User: The target is the integrase from Acidithiobacillus, possibly just one domain of it.

Target sequence: MEALTNPVELVRKPRLPQGRDRRLVGDEETRLLDTCQAMNPELASIVVVATETAMRQGEIMGMTWDKVDLKRQTVTLEDTKNGEKRIVPLTTKATQILRDLPRNLDGKVWTYTQEGLRASYIKAVKKAGIEGLTFHDLRHEGTSRFFEKGLGLMQVSAITGHKDMQMLKRYTHLKPEDLVKLLG

Starting minibinder sequence: DEKIKKIIRKIIIKLQKILKSISSDSDADDLYDMVLDNPDLTVDELKAYLKEFSKMVIKNIKKKLNQ

Backbone model:
Amino acid sequence: MEALTNPVELVRKPRLPQGRDRRLVGDEETRLLDTCQAMNPELASIVVVATETAMRQGEIMGMTWDKVDLKRQTVTLEDTKNGEKRIVPLTTKATQILRDLPRNLDGKVWTYTQEGLRASYIKAVKKAGIEGLTFHDLRHEGTSRFFEKGLGLMQVSAITGHKDMQMLKRYTHLKPEDLVKLLG
Amino acid sequence: DEKIKKIIRKIIIKLQKILKSISSDSDADDLYDMVLDNPDLTVDELKAYLKEFSKMVIKNIKKKLNQ
Repeated sequence: MEALTNPVELVRKPRLPQGRDRRLVGDEETRLLDTCQAMNPELASIVVVATETAMRQGEIMGMTWDKVDLKRQTVTLEDTKNGEKRIVPLTTKATQILRDLPRNLDGKVWTYTQEGLRASYIKAVKKAGIEGLTFHDLRHEGTSRFFEKGLGLMQVSAITGHKDMQMLKRYTHLKPEDLVKLLG
Repeated sequence: DEKIKKIIRKIIIKLQKILKSISSDSDADDLYDMVLDNPDLTVDELKAYLKEFSKMVIKNIKKKLNQ
């Protein structure tokens, strides 16, 4: 019976780079925000909201004012297909950015399309002299910041909407020996 | 390489549309954003993403069929 696998195929199938650990370093955040502000103030606001909330790009672009509660400092995200809700808490910084935005007549928070946002963001990163920082890395940055602030796995999952806890495991530094001590 | 990358990206886009039509698997949205946000992915990286999307589609179709 022949082997179940082709050795050439195994060598040619590298692991998915799912554990991308690109964080904003040095003065990159300042350079990015200054560049975004100079290009389009809306782009700078989107970048701040992305890092402060860790929301997915499509969730940010889908924000409408009827789902933003500036007094409670929350954004409600609904999946209309199945009625699932997630309430994203806003930092004071993100709340102030939203408060200062003009109100569009169509009720949408942003004027960018998602495709336009991607194109503008790529240009901004290049113009700021930043290498290899994707928009999705901002969600990674925000998620990392939540753990650094001391939030637990379930709290972060509730904010970020990650359903597969394996996606969040890389942010925790749980050691079995520490867990043994806790269990007694 | 560029022709293969383009083809794989088109397939991933179609798989994401299928996933959105049959489920609200929000973790797939993260993988989708990783692909669309990164124009510099290699062929091997794109193949790895394609494999993951295919698994998600199959998983969600099986879930629907077992309801």

Advisor: Every structure and binding outcome here is a computational prediction, and none comes from an assay.

User: The binder's Asp37, in its second helix, forms a salt bridge with the target's Arg118, hydrogen-bonds to Gln57 and the His136 backbone, and touches Thr134. The binder's next residue, Asn38, also touches Thr134. Would arginine in place of Asp37, with serine in place of Asn38, disrupt binding?

Advisor: Yes, binding is predicted to suffer, and the mutant has no reliable placement on the target. Arginine probably meets repulsion from the target's Arg118, though the serine may contribute. The starting design remains the incumbent, the best so far.

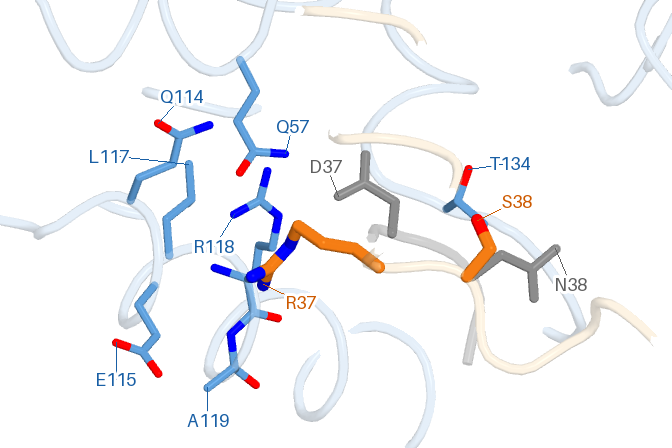
Arg37 and Ser38 overlaid on the earlier pose near the target's Gln57, Arg118 and Thr134, with old side chains gray, new ones orange and target residues blue. Here and below, any dashes link polar atoms that lie close in one sampled model; a bond that most other predictions lack is treated as absent in the text.

User: In the same helix, Ser26 hydrogen-bonds to the target's Arg56, and Met34 rests against the target's His136. Is the binder improved by valine in place of Ser26 and phenylalanine in place of Met34?

Advisor: It appears not; predicted binding worsens, and the pose becomes uncertain. Valine has no hydroxyl for hydrogen bonding and phenylalanine is bulkier and stiffer than methionine, so either could be responsible.

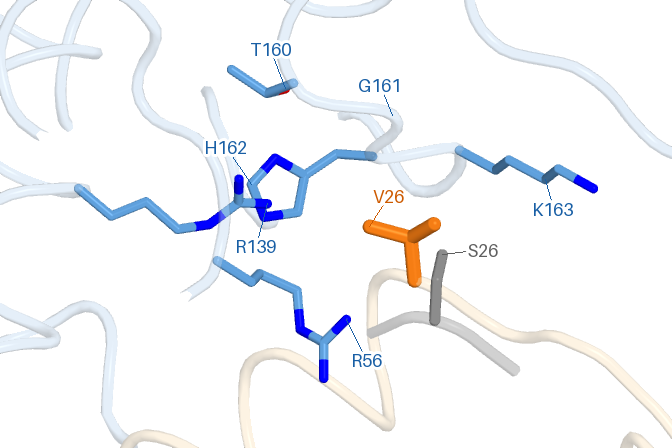
Valine in place of Ser26, near the target's Arg56, Gly161 and Lys163.

User: The binder's Asp27 pairs with the target's Arg56 and hydrogen-bonds to the backbone of Lys163 and Asp164, despite the latter's like charge. Glu52, in the binder's third helix, contacts the target's Leu16. With glutamine in place of Asp27 and threonine in place of Glu52, does the mutant retain less affinity than the incumbent?

Advisor: Yes, it is predicted to retain far less, with no dependable pose. Neutral glutamine cannot keep the salt bridge, a likely cost, but the threonine's share is unknown.

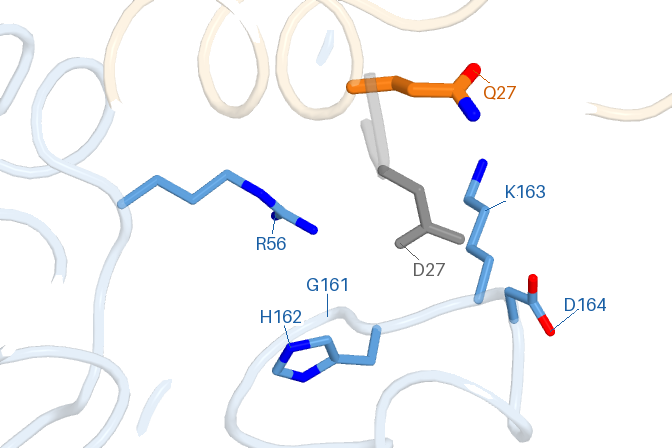
Gln27 overlaid on the earlier pose, near the target's Arg56, Lys163 and Asp164.

User: Asp33, in the binder's second helix, lies against the target's His136. Tell me whether glutamate in place of Asp33 affects binding.

Advisor: It doesn't appear to in the predictions. Glutamate instead touches the target's Arg56 and Gln57 and hydrogen-bonds to the backbone of Gln57 and Gly58. The longer acid seems to trade one set of contacts for another of similar worth, and the incumbent stays.

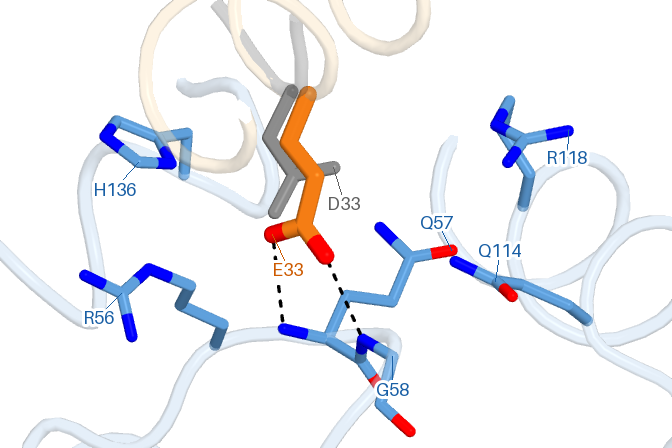
Glutamate in place of Asp33, near the target's Arg56, Gln57, Gly58 and His136.

User: One turn earlier, Asp30 forms salt bridges with the target's Arg56 and Arg139 and touches His136. Would a mutant with glutamate in place of Asp30 outcompete the incumbent?

Advisor: No, it is predicted to lose by a wide margin, and no clear binding mode emerges. The charge is unchanged, so length probably matters: one extra methylene may carry the carboxylate past the spot where it can engage both arginines.

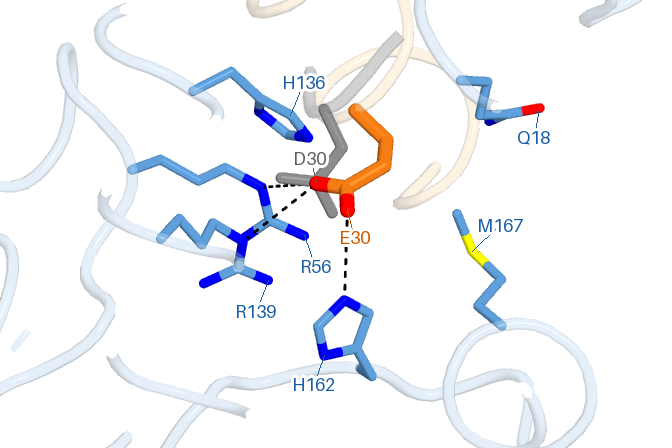
Glutamate in place of Asp30, near the target's Arg56, His136 and Arg139.

User: Ser21, in the binder's first helix, grazes the target's Lys81, while Tyr49, in the third, lies against the target's Leu16 and Pro17. Would aspartate in place of Ser21 and leucine in place of Tyr49 disrupt binding?

Advisor: Yes, modelled binding weakens and the placement is unreliable. Leucine may cover that nonpolar loop less well than an aromatic ring, although the aspartate could also be at fault.

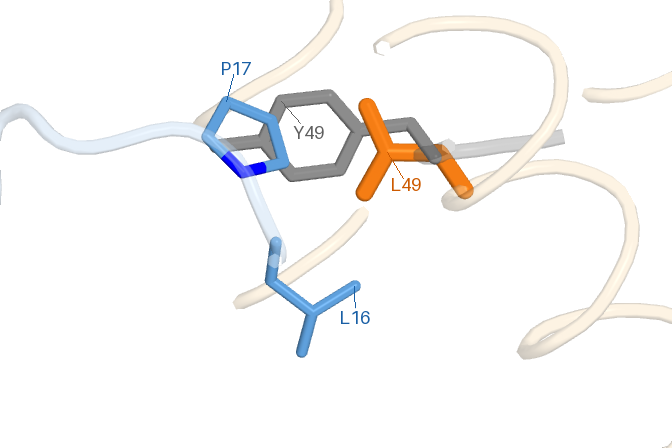
Leucine in place of Tyr49, beside the target's Leu16 and Pro17.

User: Lys20, late in the binder's first helix, makes a backbone hydrogen bond to the target's Lys81. Is the binder improved by glutamate in place of Lys20?

Advisor: It appears not; computed binding worsens, with no settled pose. Glutamate has the same backbone and might even attract the target's lysine, so the contacts don't explain the loss.

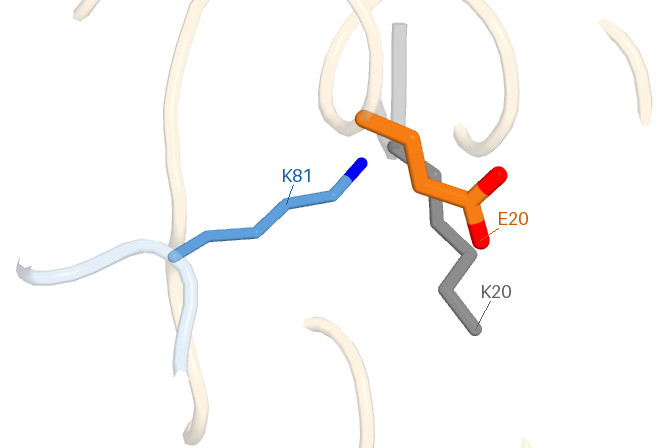
Glutamate in place of Lys20, near the target's Lys81.

User: Ser23, in the loop after that helix, only brushes the target's Lys81. With arginine in place of Ser23, does the mutant retain less affinity than the incumbent?

Advisor: No, its predicted affinity is about the same. Arginine skims the target's Asn82, the binder's Ser24 now bonds to Asn82 through backbone, and the binder's Asp27 loses its backbone bonds to the target's Lys163 and Asp164. Position 23 seems peripheral enough to accept a large side chain, but the replacement isn't kept.

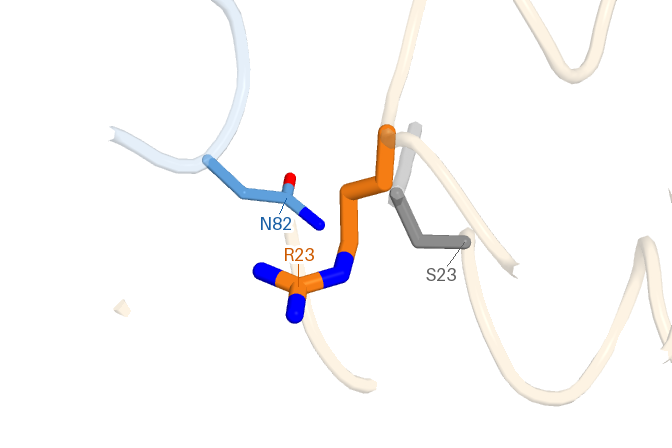
Arginine in place of Ser23, near the target's Asn82.

User: The binder's Ile22, in the first helix, has no lasting target contact, and Leu36, in the second, leans on the target's Arg118. Tell me whether valine in place of both Ile22 and Leu36 affects binding.

Advisor: It doesn't appear to; computed binding is about level, so the incumbent stands. Val22 still makes no steady contact, and Val36 only just reaches the target's Arg118, suggesting that close packing there adds little.

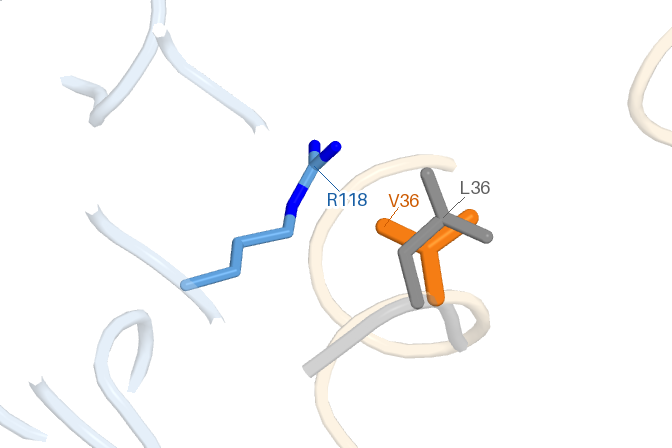
Valine in place of Leu36, near the target's Arg118.

User: Back at the binder's Lys20, with its backbone bond to the target's Lys81, would tyrosine in place of that lysine outcompete the incumbent?

Advisor: No, it is expected to lose heavily, and it finds no trustworthy pose. Since glutamate also fares poorly, the lysine side chain may matter in a way the contacts don't show, perhaps by stabilizing the end of the binder's helix with its positive charge.

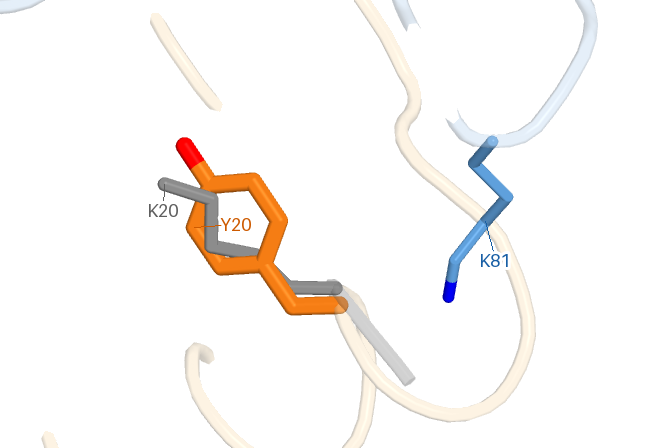
Tyr20 overlaid on the earlier pose, near the target's Lys81.

User: Ala48, in the binder's third helix, lightly contacts the target's Pro14 and Leu16. Would lysine in place of Ala48, together with methionine in place of Lys20, disrupt binding?

Advisor: Yes, predicted binding is badly disrupted, leaving the pose undetermined. Methionine resembles lysine in shape but lacks its charge, which fits the earlier inference. However, Lys48 could also crowd the target's loop, and the two effects can't be separated.

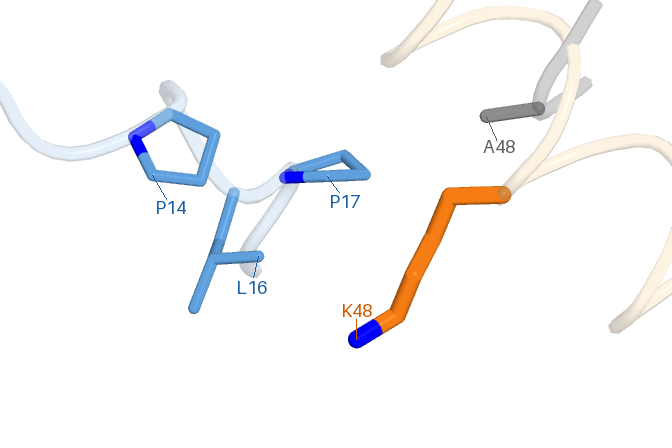
Lysine in place of Ala48, near the target's Pro14, Leu16 and Pro17.

User: Glu45, also in the third helix, sits against the target's Pro17. Is the binder improved by aspartate in place of Glu45?

Advisor: It appears not; modelled binding weakens and the docking is uncertain. Aspartate offers less nonpolar surface to the proline and is a poorer helix former, and either might explain the decline.

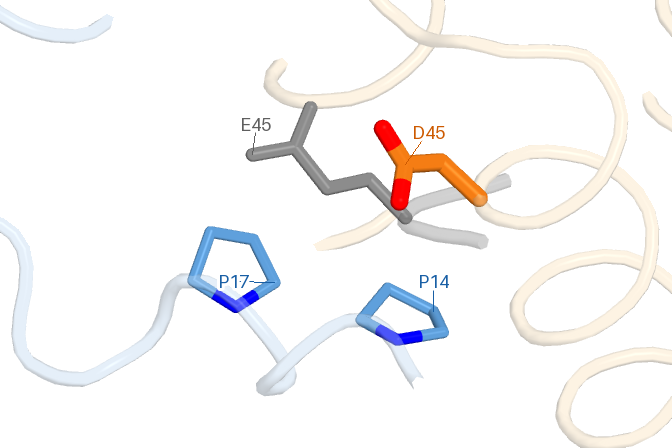
Aspartate in place of Glu45, near the target's Pro14 and Pro17.

User: The binder's Asp27 and Asp30 both pair with the target's Arg56, and Asp30 also with Arg139. With serine in place of Asp27 and glutamine in place of Asp30, does the mutant retain less affinity than the incumbent?

Advisor: Yes, far less is predicted, with no credible pose. Neither new residue can form a salt bridge. Together with the earlier mutants at these positions, this suggests that the basic patch needs acids of the right length.

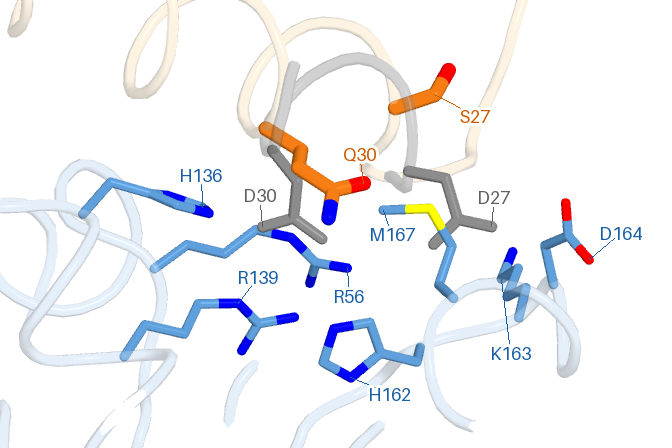
Ser27 and Gln30 overlaid on the earlier pose, near the target's Arg56, Arg139 and Lys163.

User: Asn38, in the loop after the binder's second helix, touches the target's Thr134. Tell me whether aspartate in place of Asn38 affects binding.

Advisor: It seems to: predicted binding improves, and this mutant becomes the incumbent. Aspartate still touches Thr134, while the binder's Glu52 loses contact with the target's Leu16. No new bond explains the gain, though a negative charge may suit the surroundings, which include the target's Arg20.

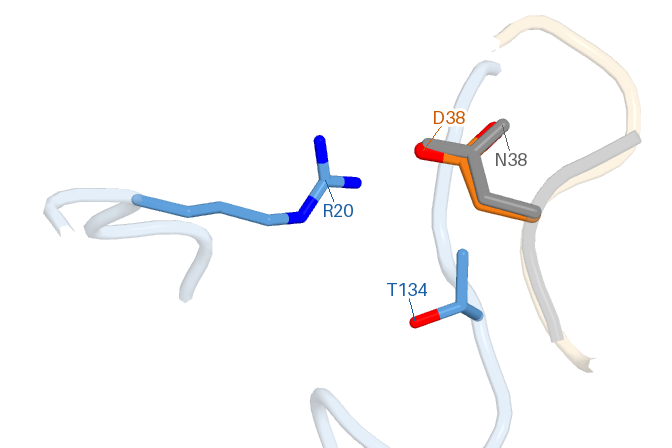
Aspartate in place of Asn38, near the target's Arg20 and Thr134.

User: In this incumbent, the loop residue Ser24 touches the target's Lys81 and hydrogen-bonds to Asn82, while the binder's Ser26 makes a backbone hydrogen bond to the target's Arg56. Would threonine in place of Ser24 and lysine in place of Ser26 outcompete it?

Advisor: Yes, plausibly it would, by a large predicted margin, so both replacements are kept. Thr24 rests against the target's Lys81 and Asn82 without the hydrogen bond. Lys26 keeps the backbone bond and adds a salt bridge to the target's Asp79, despite the like charge of Lys81 nearby. Elsewhere, the binder's Ile13, Met34 and Val35 gain contacts with the target's Glu115, Gly19 and Pro17, respectively. The salt bridge may help seat the binder, but neither replacement can be credited alone.

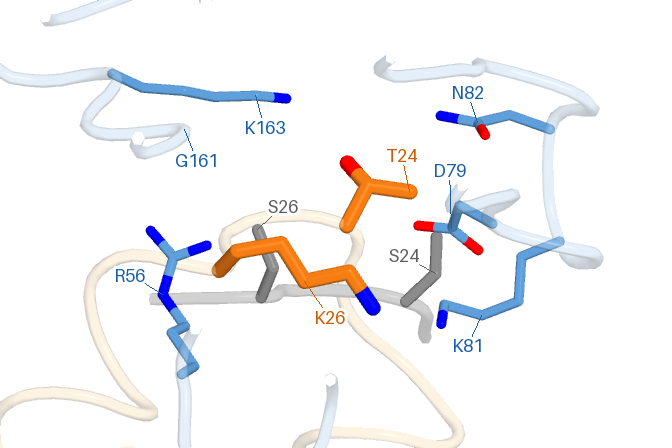
Thr24 and Lys26 in place of serines, near the target's Arg56, Asp79, Lys81 and Asn82.

User: Which design is best overall?

Advisor: The one carrying Thr24, Lys26 and Asp38, which has a confidently modelled interface and is predicted to bind far better than the start.

Its sequence: DEKIKKIIRKIIIKLQKILKSISTDKDADDLYDMVLDDPDLTVDELKAYLKEFSKMVIKNIKKKLNQ

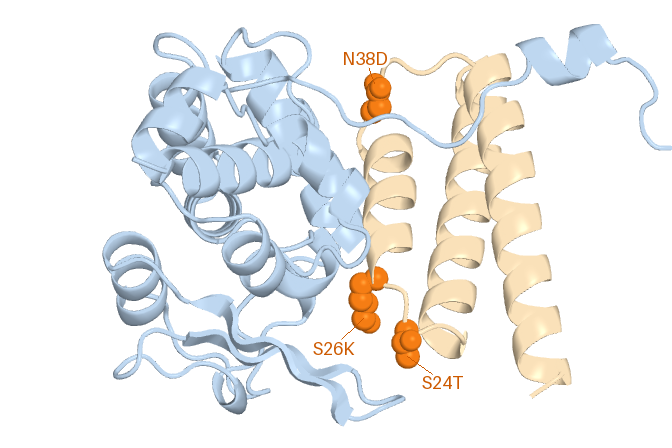
The final complex, with the target pale blue, the binder pale orange and the side chains that differ from the start as orange spheres.

User: What does this target want from a binder?

Advisor: The predictions favor a second helix with aspartates at binder positions 27, 30 and 37, facing the target's Arg56, Arg139 and Arg118. Position 30 seems to need the short acid, whereas 33 accepts either length. Threonine at 24 with lysine at 26 is favored beside the target's Asp79, Lys81 and Asn82. So is aspartate at 38, although it has no steady contact in the final model.

Nonpolar surface from the binder's Leu31, Met34, Val35, Ala48, Tyr49 and Phe53 covers the target's loop from Pro14 to Gly19, though none of these was changed alone. Positions 22, 23 and 36 tolerate the replacements tried. The predictions argue against replacing Lys20, shortening Glu45, lengthening Asp30, or removing negative charge from the binder's three central aspartates.